# Reading side-chain swaps in a minibinder against a DUF309 protein

The target was a DUF309 domain-containing protein from Pseudomonadota, or possibly one domain of it.

Target sequence: MTDAEFLAALESARLSPAEFGHRAHLRAAWLYLSGRPFLEACIAMRDSLQRFAASIGKAGLYHETITLAFMSLVAEQMARHPGADWQTLLRLEPELCERDLLSRYYSPERLQDAAARHVLLLNPRAAQEGKEAAST

Starting minibinder, 69 residues: MSLDEAAKELFDENFPDFDEEEREEFREEFWFFLQYAGEPGINAEQFREAFEEYKDLFLEALEERRAKQ

Predicted starting complex, target first:
Amino acid sequence: MTDAEFLAALESARLSPAEFGHRAHLRAAWLYLSGRPFLEACIAMRDSLQRFAASIGKAGLYHETITLAFMSLVAEQMARHPGADWQTLLRLEPELCERDLLSRYYSPERLQDAAARHVLLLNPRAAQEGKEAAST
Amino acid sequence: MSLDEAAKELFDENFPDFDEEEREEFREEFWFFLQYAGEPGINAEQFREAFEEYKDLFLEALEERRAKQ
Repeated sequence: MTDAEFLAALESARLSPAEFGHRAHLRAAWLYLSGRPFLEACIAMRDSLQRFAASIGKAGLYHETITLAFMSLVAEQMARHPGADWQTLLRLEPELCERDLLSRYYSPERLQDAAARHVLLLNPRAAQEGKEAAST
Repeated sequence: MSLDEAAKELFDENFPDFDEEEREEFREEFWFFLQYAGEPGINAEQFREAFEEYKDLFLEALEERRAKQ
């Protein structure tokens, strides 16, 4: 499947779950980020993920925090590796498709906060429990 | 029980017609599905609940993949 055919299938919600695994998510992120500024790419990714979730009968599954964190991580690696396509990025930075990638940035409880599905949450400082940041 | 052990038990129990290598591959794909379309950041008990919610959808996709071989 070409990149154009892949995006068309994704945007029409015709990909099955077997066709939209971890490598396909990286491919989608890379395609959107390659063709537009970061915020526009995030909007395109959100729209596609919301259509996918609706197509499997789970319209409430979209997760803003996860999606934006992933897009940010991919964009960072693209900036570090100019000219790399998504397959090259995966070879150079295999952690982008590891199942525990986001545990480096968020606690399980933070990701399960209901608000995380609708807005980008920042993780509170783990050792500070709401104390002022200036005291470190 | 570790999350990996809980996932192995569930896939062994529910997909006995797949060999171990296929089940391991399916577990990894299911984990990624949960991370980005399902229930991120879950523990072993929550993984079991998510598995029951999505297992039929996932099985249908896996059978479609095998048919394309």

The target's site included helical residues, among them His22, His25, Met45, Leu49, Ile66 and Phe70, and loop residues such as Lys58, Leu61, Arg99 and Asp100. Every structure and binding outcome here was computed, and nothing was measured.

Each design was made by swapping binder residues in the template, meaning the best design so far. The first template was the starting sequence, which could not be placed reliably on the target.

## 1. Phe32Tyr and Tyr54Trp

The Phe32Tyr and Tyr54Trp variant's predicted affinity seemed lower than the template's. The swaps added a hydroxyl in the binder's second helix and enlarged a ring in its third. Neither design had a dependable pose, so contacts could not explain the drop.

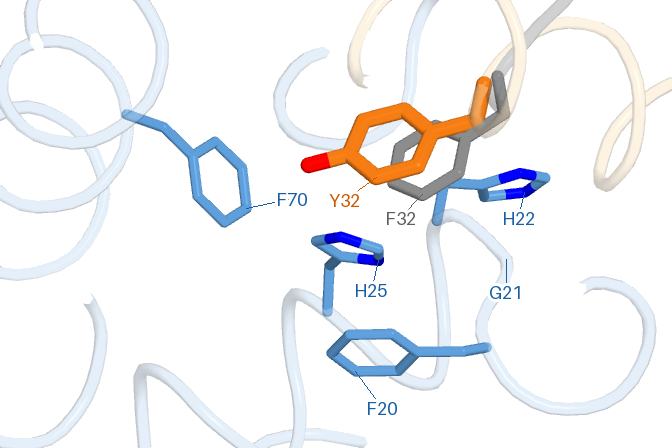
Phe32Tyr near target Phe20, His22, His25 and Phe70, with the old side chain gray, the new one orange and target residues blue. Only one of the repeated predictions is pictured each time, with dashes for its possible hydrogen bonds; a bond that most other predictions lack is treated as absent in the text.

## 2. Phe32Leu and Tyr36Glu

Judged against the template, Phe32Leu with Tyr36Glu diminished predicted binding. The second helix lost two aromatic rings and gained a negative charge. Less hydrophobic surface may have hurt, but the binder's placement remained uncertain.

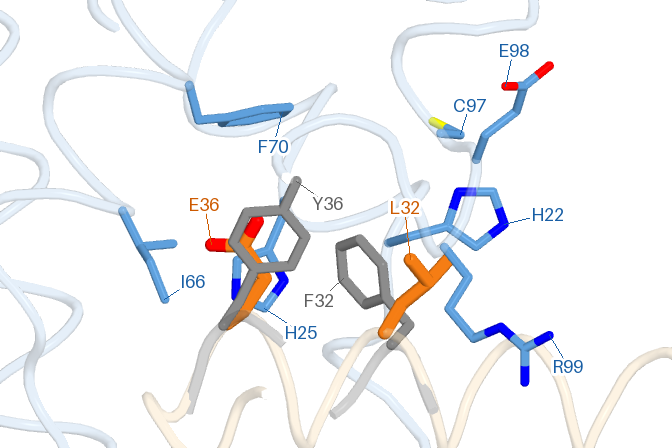
Tyr36Glu and Phe32Leu with target His22, His25, Phe70 and Arg99.

## 3. Tyr54Met

I'd call Tyr54Met a predicted loser for binding. A flexible thioether replaced a rigid ring in the third helix. With no settled pose, I could not tell whether the ring had served the interface or the binder's own fold.

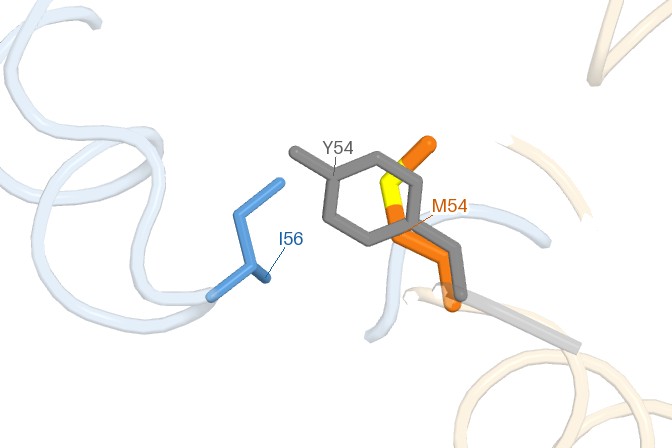
Tyr54Met near target Ile56, with the old binder laid onto the new pose.

## 4. Phe32Tyr and Ile42Glu

With Phe32Tyr and Ile42Glu, modelled affinity appeared to fall below the template's. Both swaps added polarity, the latter in the loop after the second helix. Tyr32 had now featured in two setbacks, though never alone or in a trustworthy pose.

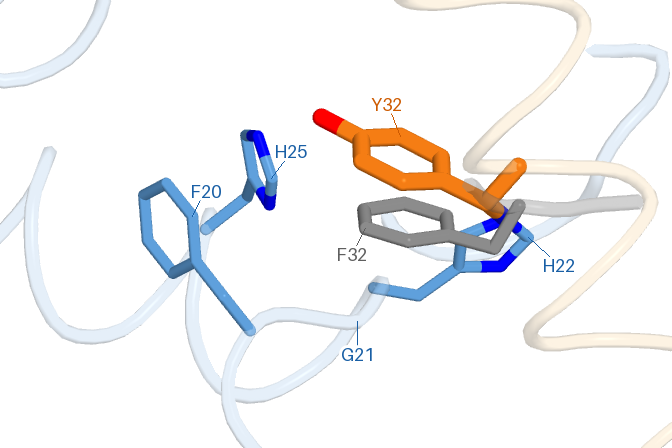
Phe32Tyr beside target Phe20, Gly21, His22 and His25.

## 5. Ala37Phe and Arg65Tyr

Relative to the template, Ala37Phe and Arg65Tyr left predicted binding about the same. An extra aromatic ring on each of the second and third helices still gave no reliable docking, and neither swap was kept.

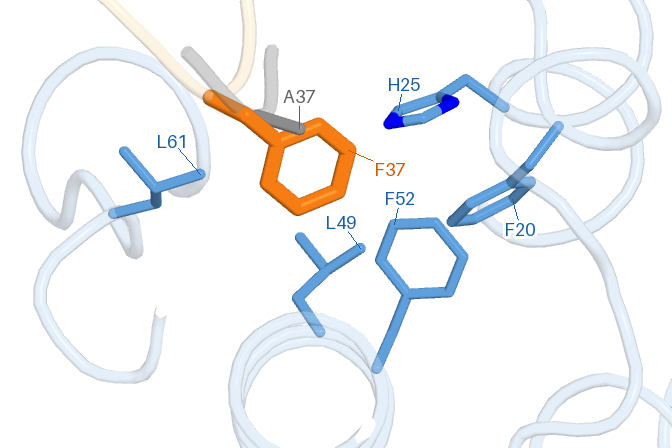
Ala37Phe among target Phe20, His25, Leu49, Phe52 and Leu61.

## 6. Phe32Gln

I'd count Phe32Gln as a loss for predicted binding. Because this exchange of a ring for a polar amide came alone, it showed that phenylalanine was preferred here, although the pose was too uncertain to say why.

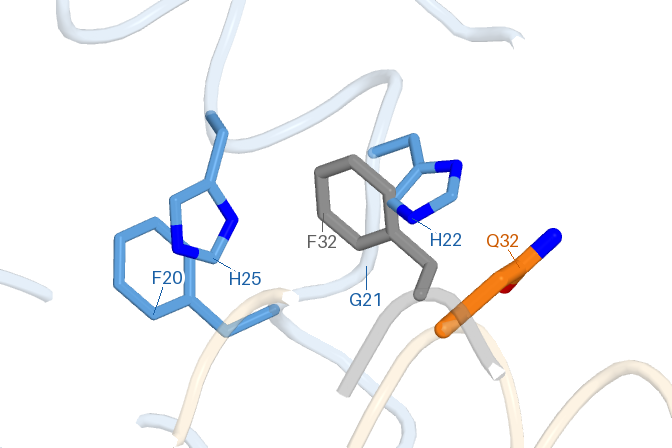
Phe32Gln next to target Phe20, Gly21, His22 and His25.

## 7. Glu39Arg and Gly41Ile

The Glu39Arg and Gly41Ile variant's computed affinity looked similar to the template's. These loop swaps reversed a charge and replaced a flexible glycine with a branched side chain. Neither new residue touched the target consistently, and the starting sequence remained the template.

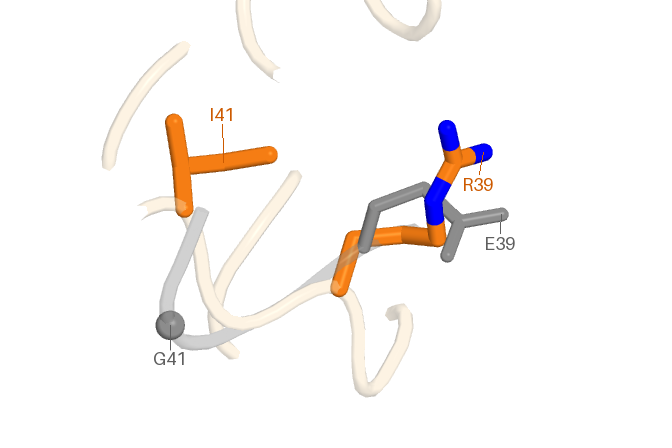
Gly41Ile and Glu39Arg, with the old binder laid onto the new pose and no target residue close enough to draw.

## 8. Tyr36Trp and Arg65Lys

Compared with the template, Tyr36Trp and Arg65Lys greatly improved predicted binding. The binder now had a defined pose. Trp36, on the second helix, nestled against target His22, His25, Met45, Leu49 and Phe70, and hydrogen-bonded to His22. Lys65, on the third, made no lasting contact.

Tryptophan offers a broad nonpolar face and a ring NH, which plausibly suited this pocket of hydrophobic side chains and histidines. The contacts pointed toward Trp36, but the swaps were not tested separately. Both entered the template.

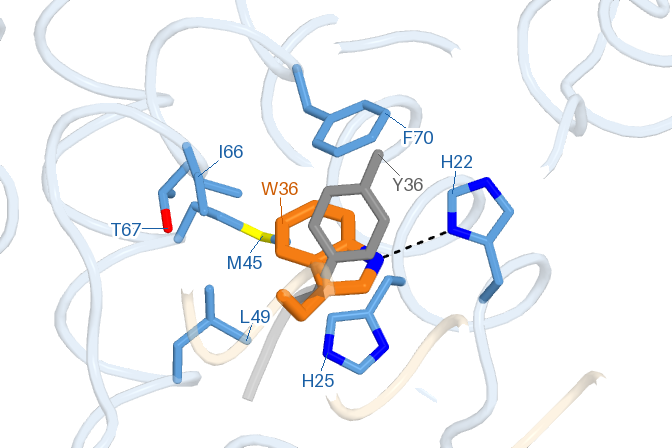
Tyr36Trp surrounded by target His22, His25, Met45, Leu49 and Phe70.

## 9. Trp31Ile

I'd mark Trp31Ile a loser in the binding prediction. Both side chains at this second-helix position lay against target Arg99, but isoleucine cannot offer the cation–π attraction of an aromatic ring. Neighbouring binder Phe32 also moved from target Cys97, Glu98 and Arg99 toward Gly21 and His25. The large ring may have helped hold the helix against that target loop.

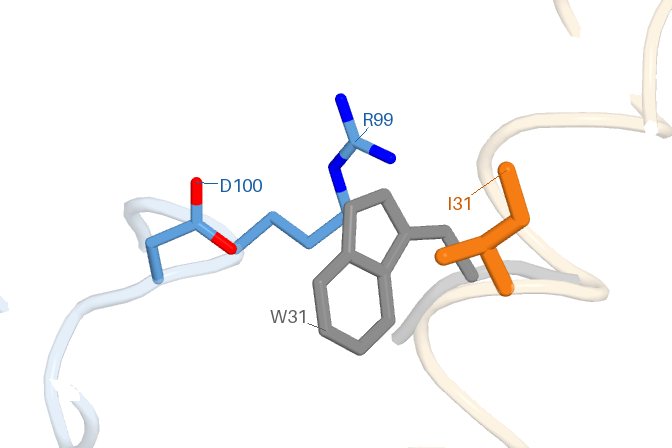
Trp31Ile beside target Arg99 and Asp100.

## 10. Phe30Met and Glu39Lys

With Phe30Met and Glu39Lys, predicted affinity appeared higher than the template's. Position 30, in the second helix, had no persistent target contact either way. In the loop, Glu39 had grazed target Arg117, whereas Lys39 found no regular partner.

Elsewhere, binder Gln35 gained contact with target Asp100 and hydrogen bonds to the backbone of Leu101 and Leu102, while contacts with target Ile56 and Lys58 were lost. The benefit may therefore have come indirectly, from a reseated helix. Both swaps were carried forward.

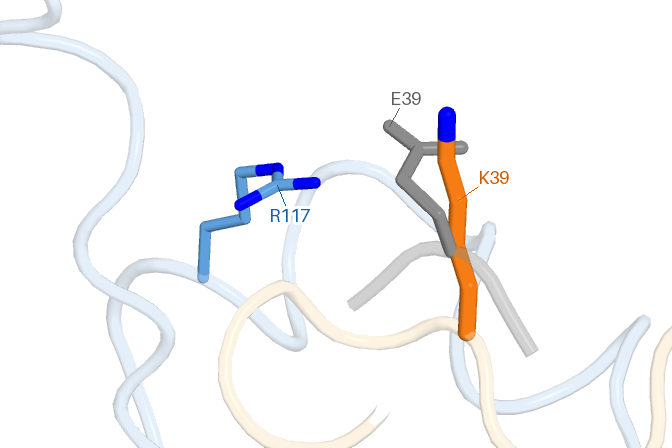
Glu39Lys near target Arg117.

## 11. Pro40Val

Set against the template, Pro40Val made little difference to predicted binding. In the binder's loop, proline had touched target Ile66, Asp100, Leu102 and Leu111. Valine kept only Leu111 and added a backbone hydrogen bond to target Gln112. Binder Glu53 gained a salt bridge to target Lys58, while binder Gln35 lost some packing. The gains and losses perhaps cancelled, and proline stayed.

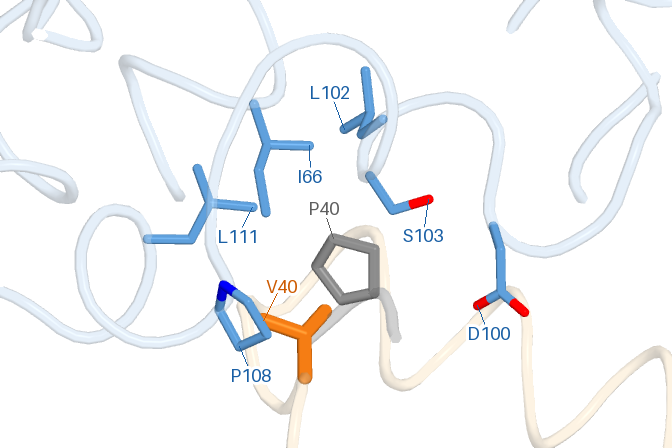
Pro40Val with target Ile66, Asp100, Leu102 and Leu111.

## 12. Ser2Thr and Arg23Lys

I'd call Ser2Thr with Arg23Lys a predicted winner. These conservative swaps, at the N-terminus and in the second helix, involved no sustained target contact before or after. Binder Pro40 lost its contact with target Leu102, which did not explain the gain. Both joined the template.

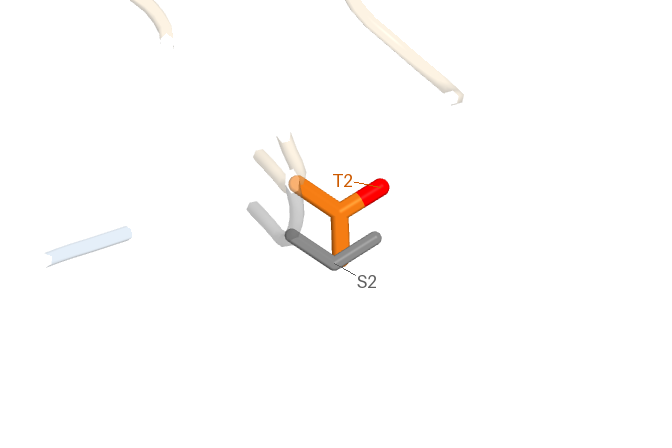
Ser2Thr, with no target residue near enough to draw.

## 13. Trp31Asn and Trp36Tyr

The Trp31Asn and Trp36Tyr variant's modelled affinity seemed far lower than the template's. Trp31 had rested on target Arg99, and Trp36 had filled the pocket around target His22 and Phe70. With both replaced by smaller, more polar residues, the pose was no longer reliable. This fitted designs 8 and 9, although the damage could not be divided between the swaps.

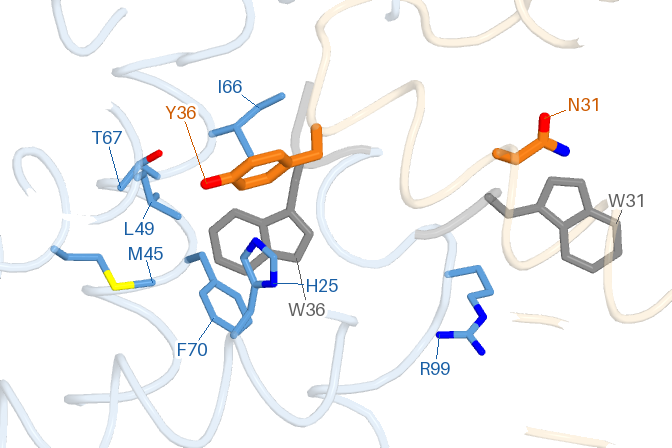
Trp36Tyr and Trp31Asn with target His25, Met45, Leu49, Phe70 and Arg99.

## 14. Pro40Glu and Leu57Lys

Judged against the template, Pro40Glu with Leu57Lys sharply diminished predicted binding. Pro40 had touched target Leu111, and Leu57, on the third helix, had met target Pro17 and Ile56. The variant had no dependable pose. Burying a charge means stripping away its water, so either swap could have been costly beside these nonpolar partners. The nonpolar valine, by contrast, had been tolerated at position 40.

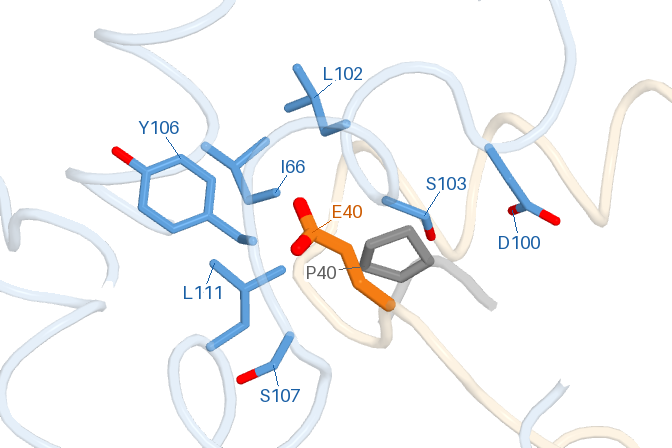
Pro40Glu near target Ile66, Asp100, Leu102 and Leu111, with the variant laid onto the earlier design's pose.

## 15. Ala37Gly

I'd rate Ala37Gly a heavy loser for predicted binding. Glycine kept the backbone hydrogen bond to target Arg117 but lost alanine's contact with target Leu61. Binder Glu29 and Gln35 lost hydrogen bonds to the backbone of target His22 and Leu101, respectively, although the binder's loop gained bonds to target Gln112. Glycine favors helices much less than alanine does, so it may have loosened the end of the second helix, right beside Trp36.

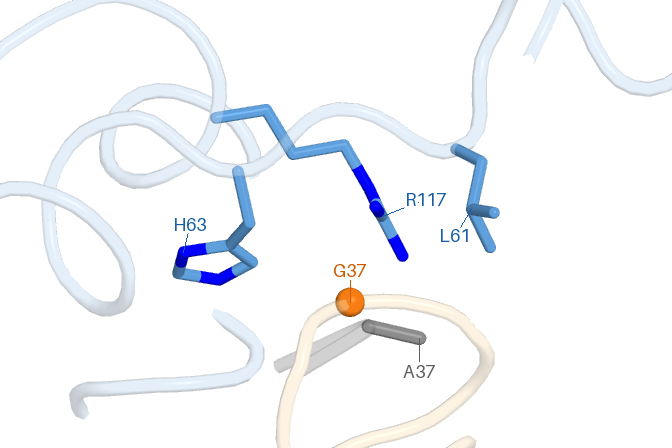
Ala37Gly with target Leu61, His63 and Arg117.

## 16. Ala6Leu

The Ala6Leu variant's computed affinity seemed higher than the template's. Neither side chain at this first-helix position engaged the target. Binder Pro40 regained target Leu102 and binder Glu53 formed a backbone hydrogen bond with target Lys58. However, contacts with target Pro17, Ala18 and Leu61 disappeared, and binder Lys39 approached the like-charged target Arg117.

These mixed shifts gave no clear explanation, though leucine may have improved the binder's own packing. Leu6 entered the template.

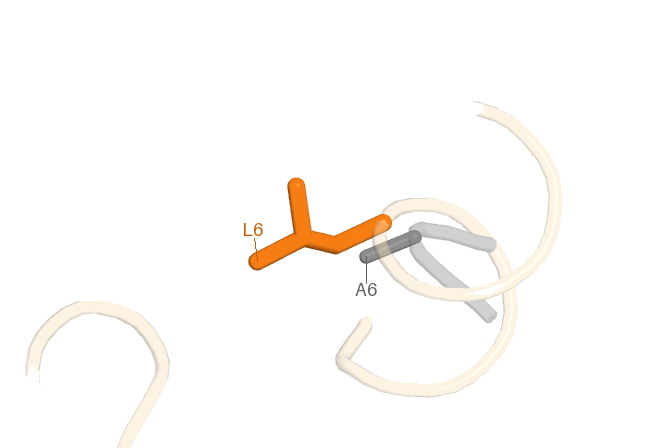
Ala6Leu, with no target residue within drawing range.

## 17. Phe32Arg

Relative to the template, Phe32Arg weakened predicted binding. Phenylalanine had lain against target His22, Cys97, Glu98 and Arg99. Arginine still touched His22 and Arg99 and hydrogen-bonded to the Cys97 backbone, but it brought its positive charge close to that of Arg99. New hydrogen bonds from binder Gln35 did not compensate.

Repulsion may have contributed, but neutral glutamine had also fared worse, as had designs containing tyrosine or leucine. The simplest inference was a preference for a flat, nonpolar ring.

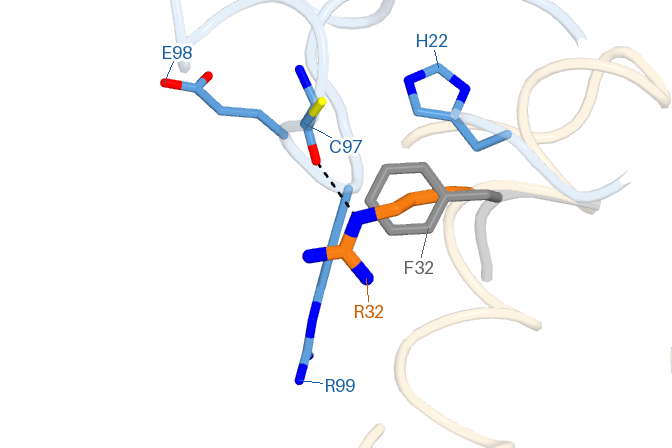
Phe32Arg with target His22, Cys97, Glu98 and Arg99.

## What the predictions favored

The best overall was design 16, carrying Ser2Thr, Ala6Leu, Arg23Lys, Phe30Met, Tyr36Trp, Glu39Lys and Arg65Lys. It had a confidently modelled interface and far better predicted binding than the start.

Final sequence: MTLDELAKELFDENFPDFDEEEKEEFREEMWFFLQWAGKPGINAEQFREAFEEYKDLFLEALEEKRAKQ

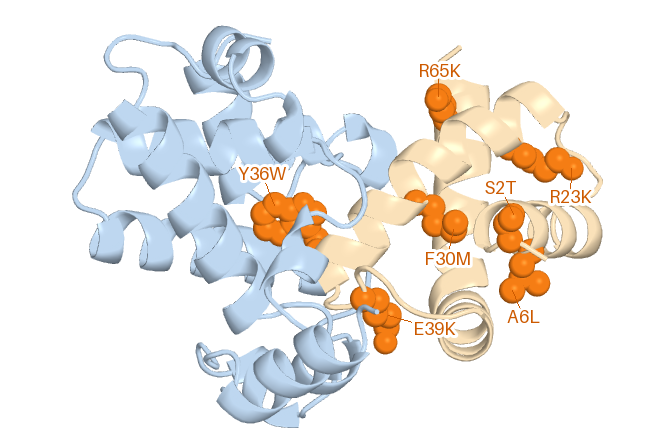
The final complex, with the target pale blue, the binder pale orange and side chains that differ from the start as orange spheres.

The predictions favored an aromatic face on the binder's second helix: tryptophan at 36 for the pocket of target His22, His25, Met45, Leu49 and Phe70, phenylalanine at 32 between target His22 and Cys97 to Arg99, and tryptophan at 31 against target Arg99. Beside these, the amide of binder Gln35 bonded to the backbone of target Leu101 and Leu102, though it was never varied.

Around that core, the models preferred alanine over glycine at binder position 37, a compact nonpolar residue at 40, and tyrosine at 54, which lay against target Lys58 and Leu61. Binder Leu57 met target Ile56. Salt bridges from binder Asp4 and Lys68 to target Arg99 and Glu19, respectively, were present but untested. Positions without direct contacts also mattered, as Leu6 showed.

The predictions argued against shrinking the tryptophans, making position 32 polar or charged, putting glycine beside Trp36, and charging positions 40 and 57 together.